Q: The target is primosomal replication protein N from Burkholderiaceae: MDSRAGPVVEPRLAESGFDPVNQVRLTGELVGKETLRYTPAGIPILDARLAHRCEVTQAGHRRQVEFDIALSFSGPLAQRADGLRLGQAIDAIGFLAPRRRQSKSLTLHVTRYAAIDPASHEPNSN

The starting minibinder is: SEEDDEEDEELFEILMRWLEDVLVYGQTAAYEGGPEEIEEAMKMVEKNMELIKEKAKQIGNKEIKEEFEDEYEYAYELLEEAFEEALEEAS

Co-folded model of the target and the binder:
């Protein structure tokens, strides 16, 4: 009844099973967005890029962090995200994975996001 | 021939991109979706995986075809596991 990954709470006490954690949240600016495309059998896919910049404190020292990362949106989320403009600030949550098993390059596969646009007229924000 | 192998390599890349898209879509739906989203995703994934498998028959070079089949089975196993787990939680 236990997970193969070690001790786990019984299913009726909490959502259960072996479930490794892979959740990443990043804020940034949309700096690349490809054309919304569909797989031959109709799954919507949107590929994009996020530029992230922040300062973190590490061992008592402030450190600048800056990088670009590939984003991927799929399904209905991709159709909604197609409305994002380059330069749009977004808060994205998803999981990291390579596009290919052996690639060392990672993509953030977005599961949910929010656009951050305080200057918006609100009727256009969803 | 070398020309046939180049065509098979192009088909391999096309099918891999398609397979990768399906895998990410299915895992996302299973991992974050509600019951209706999971059911819809299972249908879409099944349709896409069947068409990928059928298209892969067009790879002529045996080594390239076997390489794709290994990737296909790997993705299939991950999708099957994700949806089995999701269905248990949705029941």
């Amino acid at each position: 009844m236990d997970s193969r990954a070690g001790p786990v709470v019984e299913p009726r006490l909490a959502e259960s099973g072996f479930d490794p954690v892979n959740q990443v949240r990043l804020t940034g600016e949309l700096v690349g967005k490809e054309t919304l495309r569909y797989t031959p059998a109709g799954i919507p896919i949107l590929d994009a890029r996020l530029a992230h910049r922040c300062e973190v404190t590490q061992a008592g020292h402030r450190r600048q962090v800056e990088f670009d990362i590939a984003l991927s949106f799929s399904g209905p989320l991709a159709q909604r995200a197609d409305g994002l403009r380059l330069g749009q600030a977004i808060d994205a949550i998803g999981f990291l994975a390579p596009r290919r098993r052996q690639s060392k390059s990672l993509t953030l596969h977005v599961t949910r996001y929010a656009a951050i646009d305080p200057a918006s007229h609100e009727p256009n924000s969803n | 021939s070398e020309e046939d192998d180049e065509e098979d390599e192009e088909l391999f890349e096309i099918l891999m991109r398609w397979l990768e898209d399906v895998l990410v879509y299915g895992q996302t739906a299973a991992y974050e979706g509600g019951p209706e989203e999971i059911e819809e995703a299972m249908k879409m994934v099944e349709k896409n995986m069947e068409l990928i498998k059928e298209k892969a028959k067009q790879i002529g070079n045996k080594e390239i075809k076997e390489e794709f089949e290994d990737e296909y089975e790997y993705a299939y196993e991950l999708l099957e596991e994700a949806f089995e787990e999701a269905l248990e939680e949705a029941s």

A: All structures and binding effects discussed here are computed, not measured.

Q: What does Val24Arg/Asn48Ile do to the binder?

A: Val24, in helix 1, rests against target His109. Asn48, in helix 2, hydrogen-bonds to target Thr39 and touches Ala41 and Ile43. The pair is predicted to weaken binding greatly, so the starting design stays. The mutant cannot be placed reliably on the target. Arginine may be too bulky, or the asparagine's hydrogen bond may be missed.

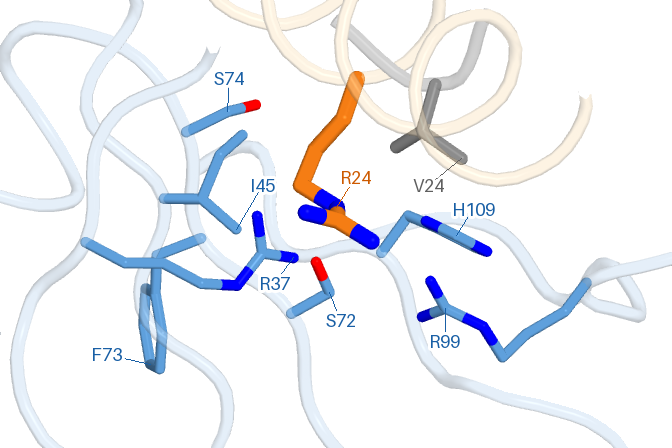
Val24Arg is shown near target Ser72, Ser74 and His109, with the old side chain gray, the new one orange and target residues blue. Dashes in these pictures mark polar contacts in a single prediction; the discussion ignores those that don't recur across predictions.

Q: What about Thr28Ser/Glu85Lys?

A: Thr28, in helix 1, lies against target Thr111, while Glu85, in helix 3, has no stable contact. Predicted binding is improved, making this the best design so far. Ser28 only grazes target Ser74, Phe95, Val110 and Thr111, and Lys85 finds no partner. A smaller residue at 28 may fit more easily, though the charge reversal could also contribute.

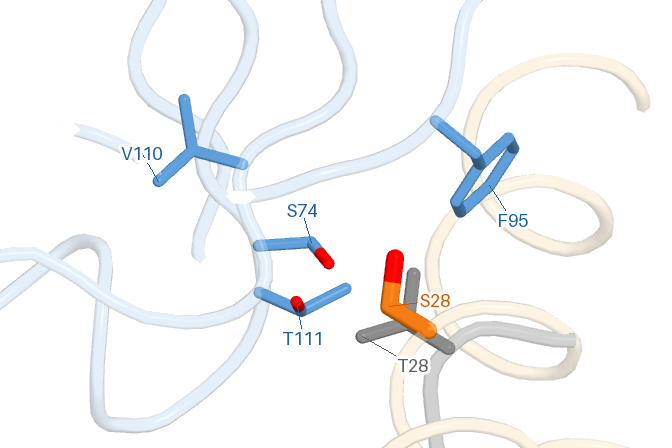
Thr28Ser is shown with target Ser74, Phe95, Val110 and Thr111.

Q: On that background, how does Arg17Glu/Tyr74Phe fare?

A: Arg17, in helix 1, sits against the similarly charged target Arg37, and Tyr74, in helix 3, leans on target Arg101. Predicted binding is essentially unchanged, and neither mutation is kept. Glu17 forms a salt bridge with Arg37, and Phe74 preserves the Arg101 contact. The contacts do not explain why the better charge pairing brings no gain.

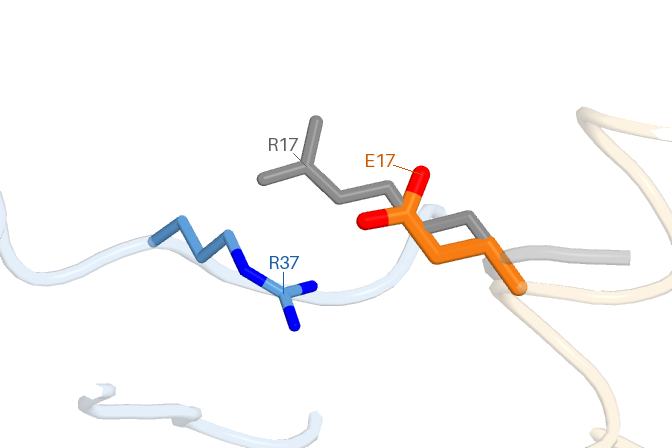
Arg17Glu appears beside target Arg37.

Q: And Tyr25Ile/Tyr31Phe/Glu32Lys?

A: All are in helix 1. Tyr25 covers target Ile43, Ser74 and Gly75, and Tyr31 brushes target Asn22, Gln23 and Thr111. Glu32 touches Thr111 and forms a salt bridge with target Arg112. Predicted binding is sharply reduced, and the mutant is dropped. No trustworthy binding position emerges. Lysine may repel Arg112 and isoleucine may cover less surface than the ring, but the effects cannot be separated.

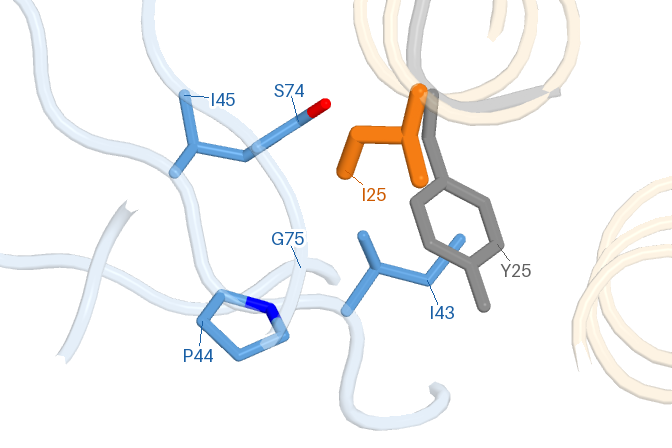
Tyr25Ile is overlaid on the earlier design's pose, near target Ile43, Ser74 and Gly75.

Q: What happens with Trp18Tyr/Val24Ala?

A: Trp18, in helix 1, lies on target Thr39 and Pro40, and Val24 meets target His109. These mutations are predicted to strengthen binding, and both are carried forward. Tyr18 keeps the tryptophan's contacts, while Ala24 lightly touches target Ser74, Phe95 and His109. Binder Val22 now meets Thr39 as binder Asp21 leaves it, binder Leu51 reaches Pro40, and binder Asn48 hydrogen-bonds to the backbone of target Ala41. The smaller side chains may together let the helices settle against this target loop.

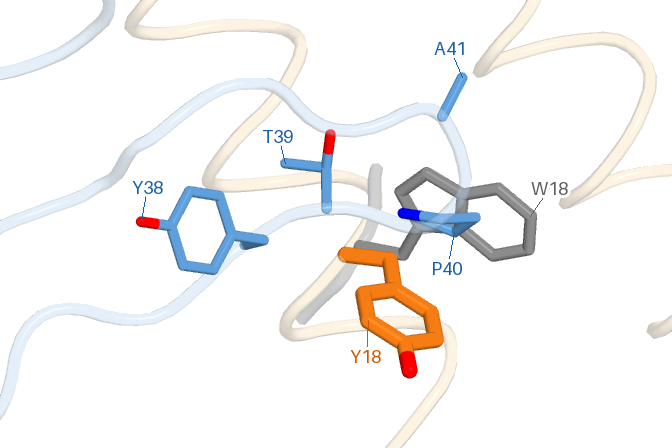
Trp18Tyr is shown with target Tyr38, Thr39, Pro40 and Ala41.

Q: How does Arg17Ala/Leu51Ala compare?

A: Arg17 is near target Arg37 and now pairs with target Asp47. Leu51, in helix 2, contacts target Pro40 and Ala41. Predicted binding stays about level, so the best design so far stands. Ala17 has no lasting contact and Ala51 only skims Pro40, suggesting that neither long side chain is essential.

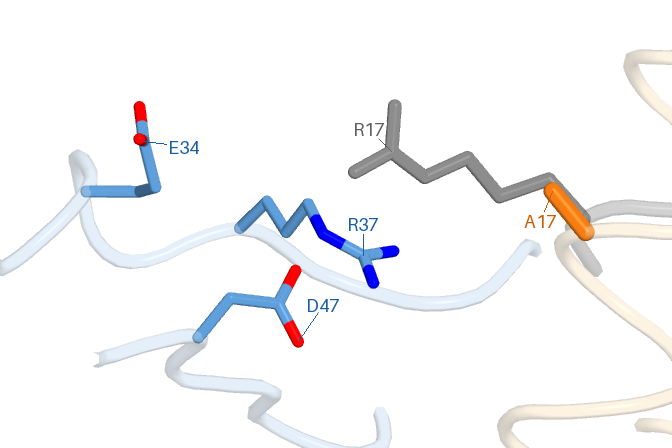
Arg17Ala appears with target Glu34, Arg37 and Asp47.

Q: What follows from Asp21Gln/Glu71Gln?

A: Asp21, in helix 1, forms salt bridges with target Arg37 and Arg99 and touches Ile45. Glu71, in helix 3, pairs with target Arg101. This mutant is predicted to weaken binding greatly and is set aside. Gln21 retains only Ile45, Gln71 hydrogen-bonds to the Arg101 backbone, and binder Glu20 loses its bridge to target Arg100. Neutral amides probably cannot replace acids against so many arginines.

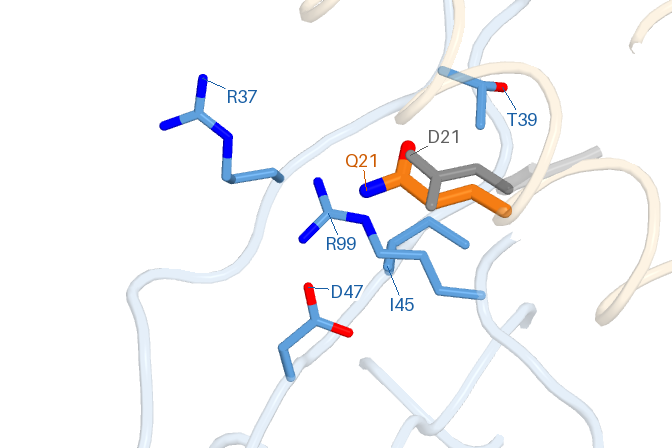
Asp21Gln is shown among target Arg37, Ile45 and Arg99.

Q: What about Glu13Asp/Asn48His/Glu71Leu?

A: Glu13, in helix 1, pairs with target Arg100, and Glu71 with target Arg101. Asn48 hydrogen-bonds to target Thr39 and the Ala41 backbone. Predicted binding is much reduced, and nothing is kept. With no dependable model of the complex, the cause is uncertain. Histidine may not reproduce the asparagine's hydrogen bonds, aspartate has less reach, and leucine cannot form a salt bridge.

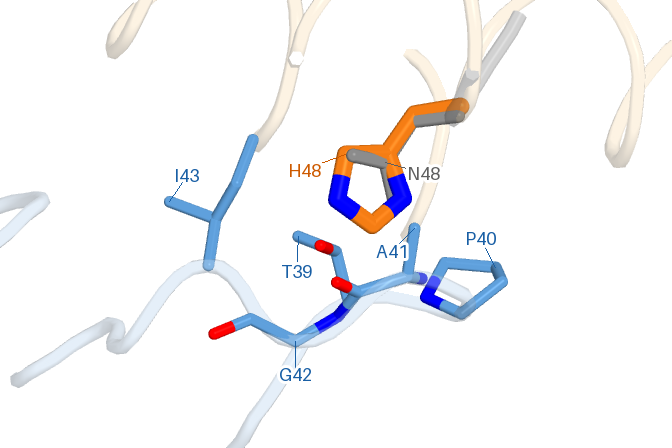
Asn48His is overlaid on the earlier design's pose, beside target Thr39, Ala41 and Ile43.

Q: And Glu13Gln/Asp21Leu?

A: Glu13 bridges to target Arg100, and Asp21 to target Arg37 and Arg99. Replacing them is predicted to weaken binding severely, so both acids stay. Gln13 hardly reaches Arg100, Leu21 holds only target Ile45, and binder Glu20 also parts from Arg100. Hydrophobic contact seems a poor substitute for charge pairing here.

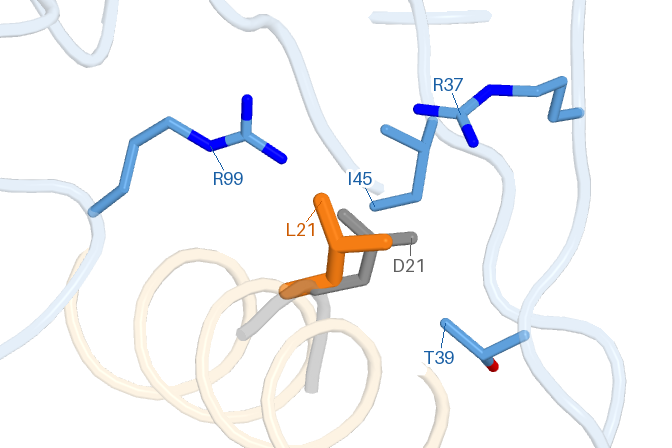
Asp21Leu appears with target Arg37, Thr39, Ile45 and Arg99.

Q: What does Tyr25Phe/Glu71Lys do?

A: Tyr25 lies across target Ile43, Ser74 and Gly75, while Glu71 pairs with target Arg101. Predicted binding is reduced, and the mutant is discarded. Phe25 keeps the ring's contacts, but Lys71 has no steady partner. Binder Glu13 also loses its salt bridge, and binder Glu20 its packing against target Arg99 and Arg100. Reversing a charge near this arginine loop is the likelier cause, though the missing hydroxyl could matter.

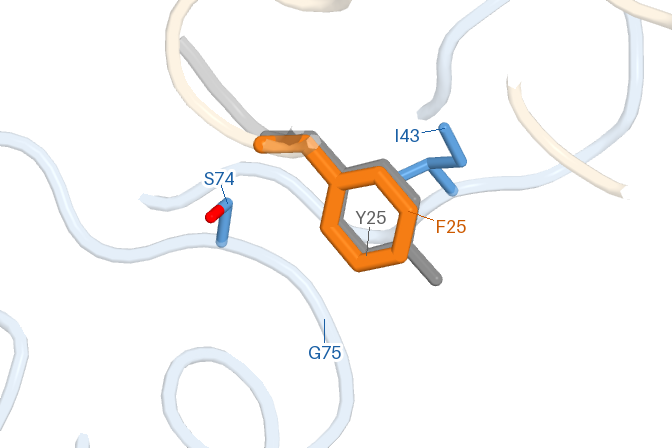
Tyr25Phe is shown against target Ile43, Ser74 and Gly75.

Q: How does Ser28Ala/Ile38Val fare?

A: Ser28 makes faint contact with target Ser74, Phe95, His109 and Thr111. Ile38, in helix 2, has no consistent contact. Predicted binding is about the same, and neither mutation is adopted. Ala28 nestles against Phe95, while Val38 remains unengaged. The serine hydroxyl therefore appears dispensable.

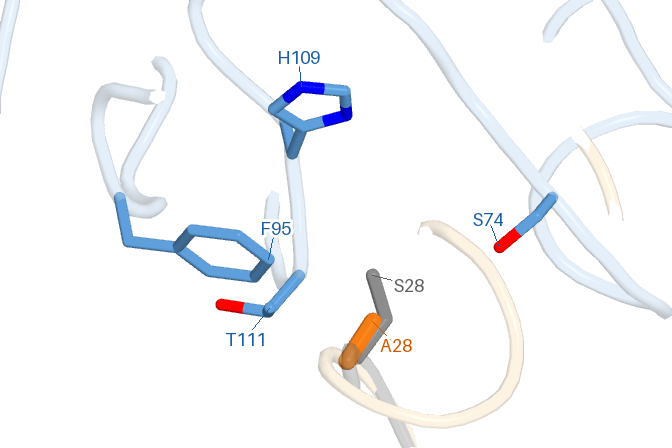
Ser28Ala appears with target Ser74, Phe95, His109 and Thr111.

Q: What happens with Glu13Asp/Arg17Phe/Asp21Asn?

A: The old residues all form salt bridges: Glu13 with target Arg100, Arg17 with target Asp47, and Asp21 with target Arg37 and Arg99. The combination is predicted to weaken binding and is not kept. Asp13 scarcely meets Arg100, Asn21 touches only target Ile45, and Phe17 lies on Arg37 and Ile45. The added packing probably fails to repay the lost charge pairs.

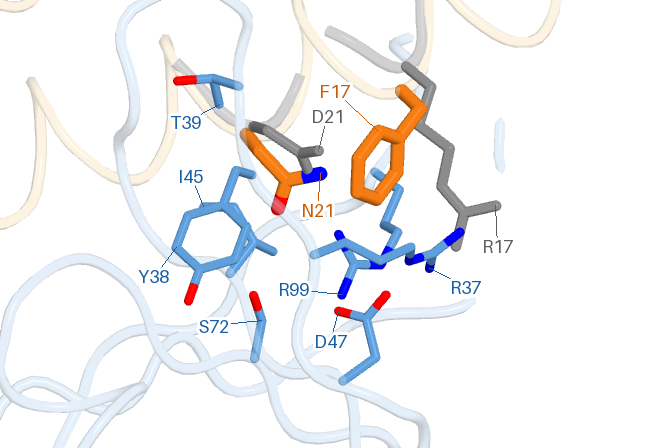
Asp21Asn and Arg17Phe are shown with target Arg37, Ile45, Asp47 and Arg99.

Q: And Tyr18Thr/Glu20Gln/Met44Tyr?

A: Tyr18 contacts target Thr39 and Pro40. Glu20, in helix 1, lies along target Arg99 and pairs with Arg100, and Met44, in helix 2, touches target Ile43. There is little change in predicted binding, so the best design so far remains. Thr18 keeps Pro40, Gln20 keeps Arg99 and Tyr44 keeps Ile43. Position 20's salt bridge is gone, as is the one between binder Asp21 and Arg99. Some bridges may be expendable, or a new contact between binder Val22 and Ile43 may compensate.

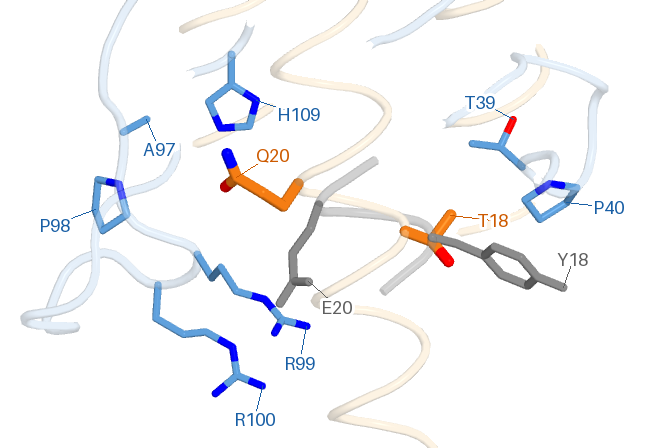
Glu20Gln and Tyr18Thr appear with target Thr39, Pro40, Arg99 and Arg100.

Q: What about Glu32Asp/Met44Leu/Lys65Arg?

A: Glu32 hydrogen-bonds to target Thr111 and pairs with Arg112. Met44 touches target Ile43, and Lys65, in helix 3, has no regular partner. Predicted binding is effectively unchanged, and the mutant is left behind. Asp32 keeps the salt bridge and touches Thr111 without the hydrogen bond, Leu44 still meets Ile43, and Arg65 stays free. Either acid seems able to reach Arg112.

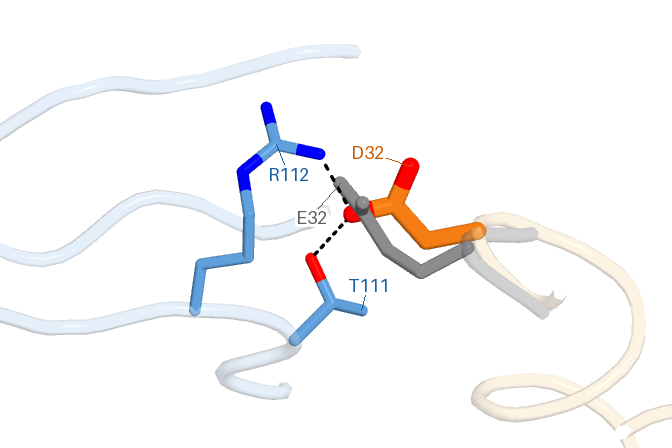
Glu32Asp is shown beside target Thr111 and Arg112.

Q: How does Ala24Ser/Glu32Asp/Gln58Lys compare?

A: Ala24 grazes target Ser74, Phe95 and His109, Glu32 engages target Thr111 and Arg112, and Gln58, in helix 2, has no stable contact. Predicted binding is improved, and all three join the best design so far. Ser24 hydrogen-bonds to target Ser72 and His109. Asp32 keeps the glutamate's interactions and adds packing against Arg112, while Lys58 finds no partner. Since Glu32Asp also appears in a neutral mutant, the serine's hydrogen bonds are a plausible explanation, although that mutation is not isolated.

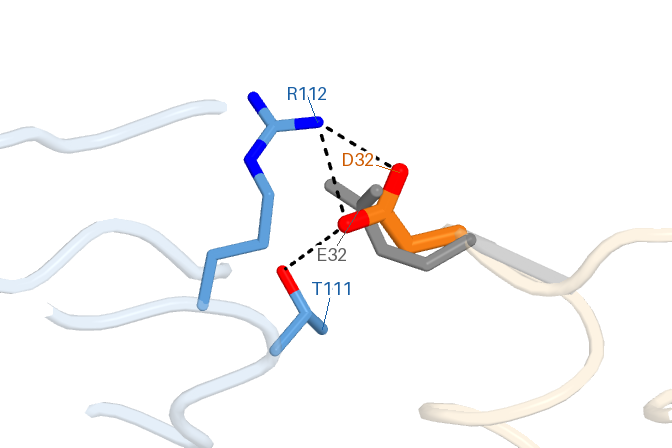
Glu32Asp in this mutant appears with target Thr111 and Arg112.

Q: What does Met16Trp/Tyr18Met/Ser28Tyr do?

A: Met16, in helix 1, rests on target Arg100, and Tyr18 on target Thr39 and Pro40. Ser28 skims the target strands around Phe95 and Thr111. Predicted binding is greatly reduced, so the mutant is rejected. The binder shifts position, with Trp16 spreading over target Pro98 through Arg101, Met18 keeping only Pro40, and Tyr28 meeting Thr111. Binder Glu20 loses Arg100, and binder Tyr31 loses a hydrogen bond to the backbone of target Asn22. The bulky new rings may push helix 1 out of place.

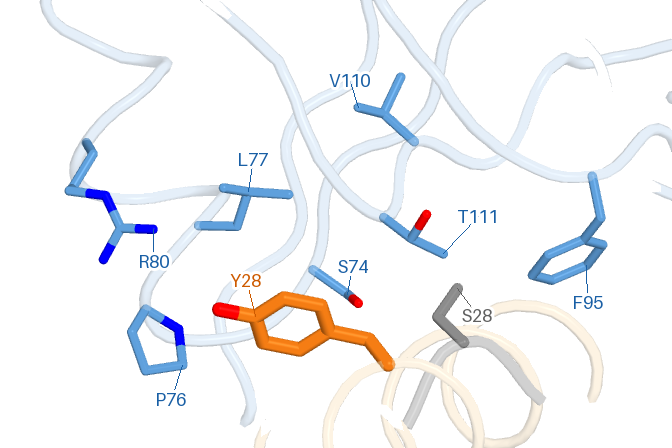
Ser28Tyr is shown with target Ser74, Phe95, Val110 and Thr111.

Q: And Met16Tyr/Glu20Tyr?

A: Met16 touches target Arg100, while Glu20 lies against target Arg99 and forms a salt bridge with Arg100. The pair is predicted to weaken binding greatly and is not retained. Tyr16 keeps Arg100 and hydrogen-bonds to the backbone of target Arg101, but Tyr20 only brushes target Pro98 and Arg99. Binder Val22, Tyr31 and Leu51 also lose contacts. Because a mutant carrying Gln20 is tolerated, bulk may matter more here than lost charge.

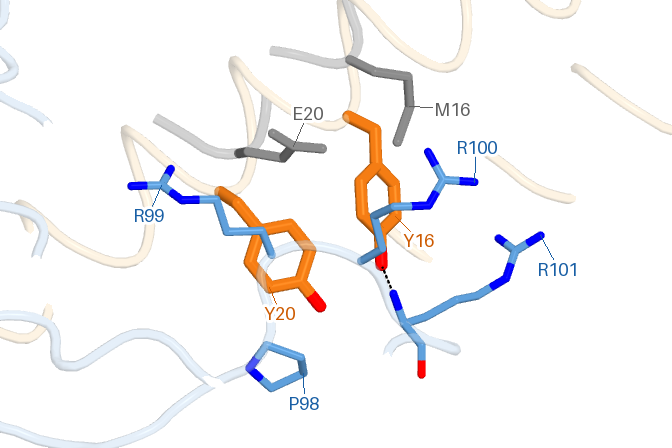
Glu20Tyr and Met16Tyr appear with target Pro98, Arg99, Arg100 and Arg101.

Q: Which design is best overall?

A: The one carrying Trp18Tyr/Val24Ser/Thr28Ser/Glu32Asp/Gln58Lys/Glu85Lys. Its predicted binding is greatly improved over the start, and its interface is modelled with confidence. Its sequence is: SEEDDEEDEELFEILMRYLEDVLSYGQSAAYDGGPEEIEEAMKMVEKNMELIKEKAKKIGNKEIKEEFEDEYEYAYELLEEAFEKALEEAS

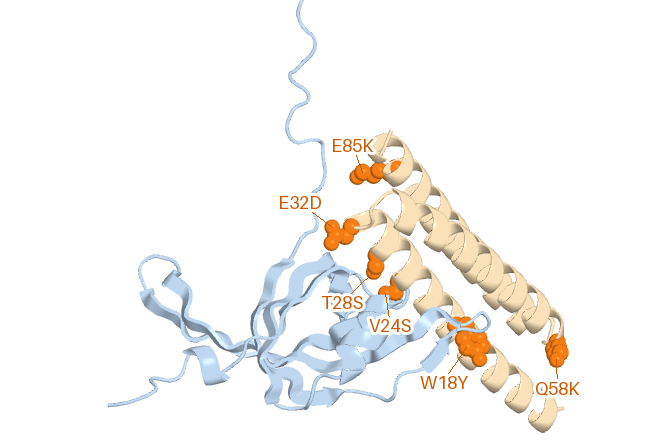
The whole final complex shows the target in pale blue and the binder in pale orange, with side chains that differ from the start as orange spheres.

Q: What does this target want from a binder?

A: The predictions favor acids facing the target's arginines. Binder Asp21 pairs with Arg37 and Arg99, binder Glu13 and Glu20 with Arg100, binder Glu71 with Arg101, and either acid at 32 with Arg112. Every mutant that replaces Glu13, Asp21 or Glu71 has reduced predicted binding, though none changes them singly.

Against the target's strands, the predictions favor small residues: serine at 24, where it can hydrogen-bond, and serine or alanine at 28. They also support keeping an aromatic ring at 25 over target Ile43, Ser74 and Gly75, with binder Tyr18 and Asn48 holding the target's Thr39 to Ala41 stretch. Binder positions 17, 44 and 51 appear more forgiving.

On the evidence of these combined mutations, the predictions favor avoiding lysine at 32 or 71, a neutral residue at 21, replacement of Asn48, large side chains at 24 or 28, and aromatic rings at 16 and 20.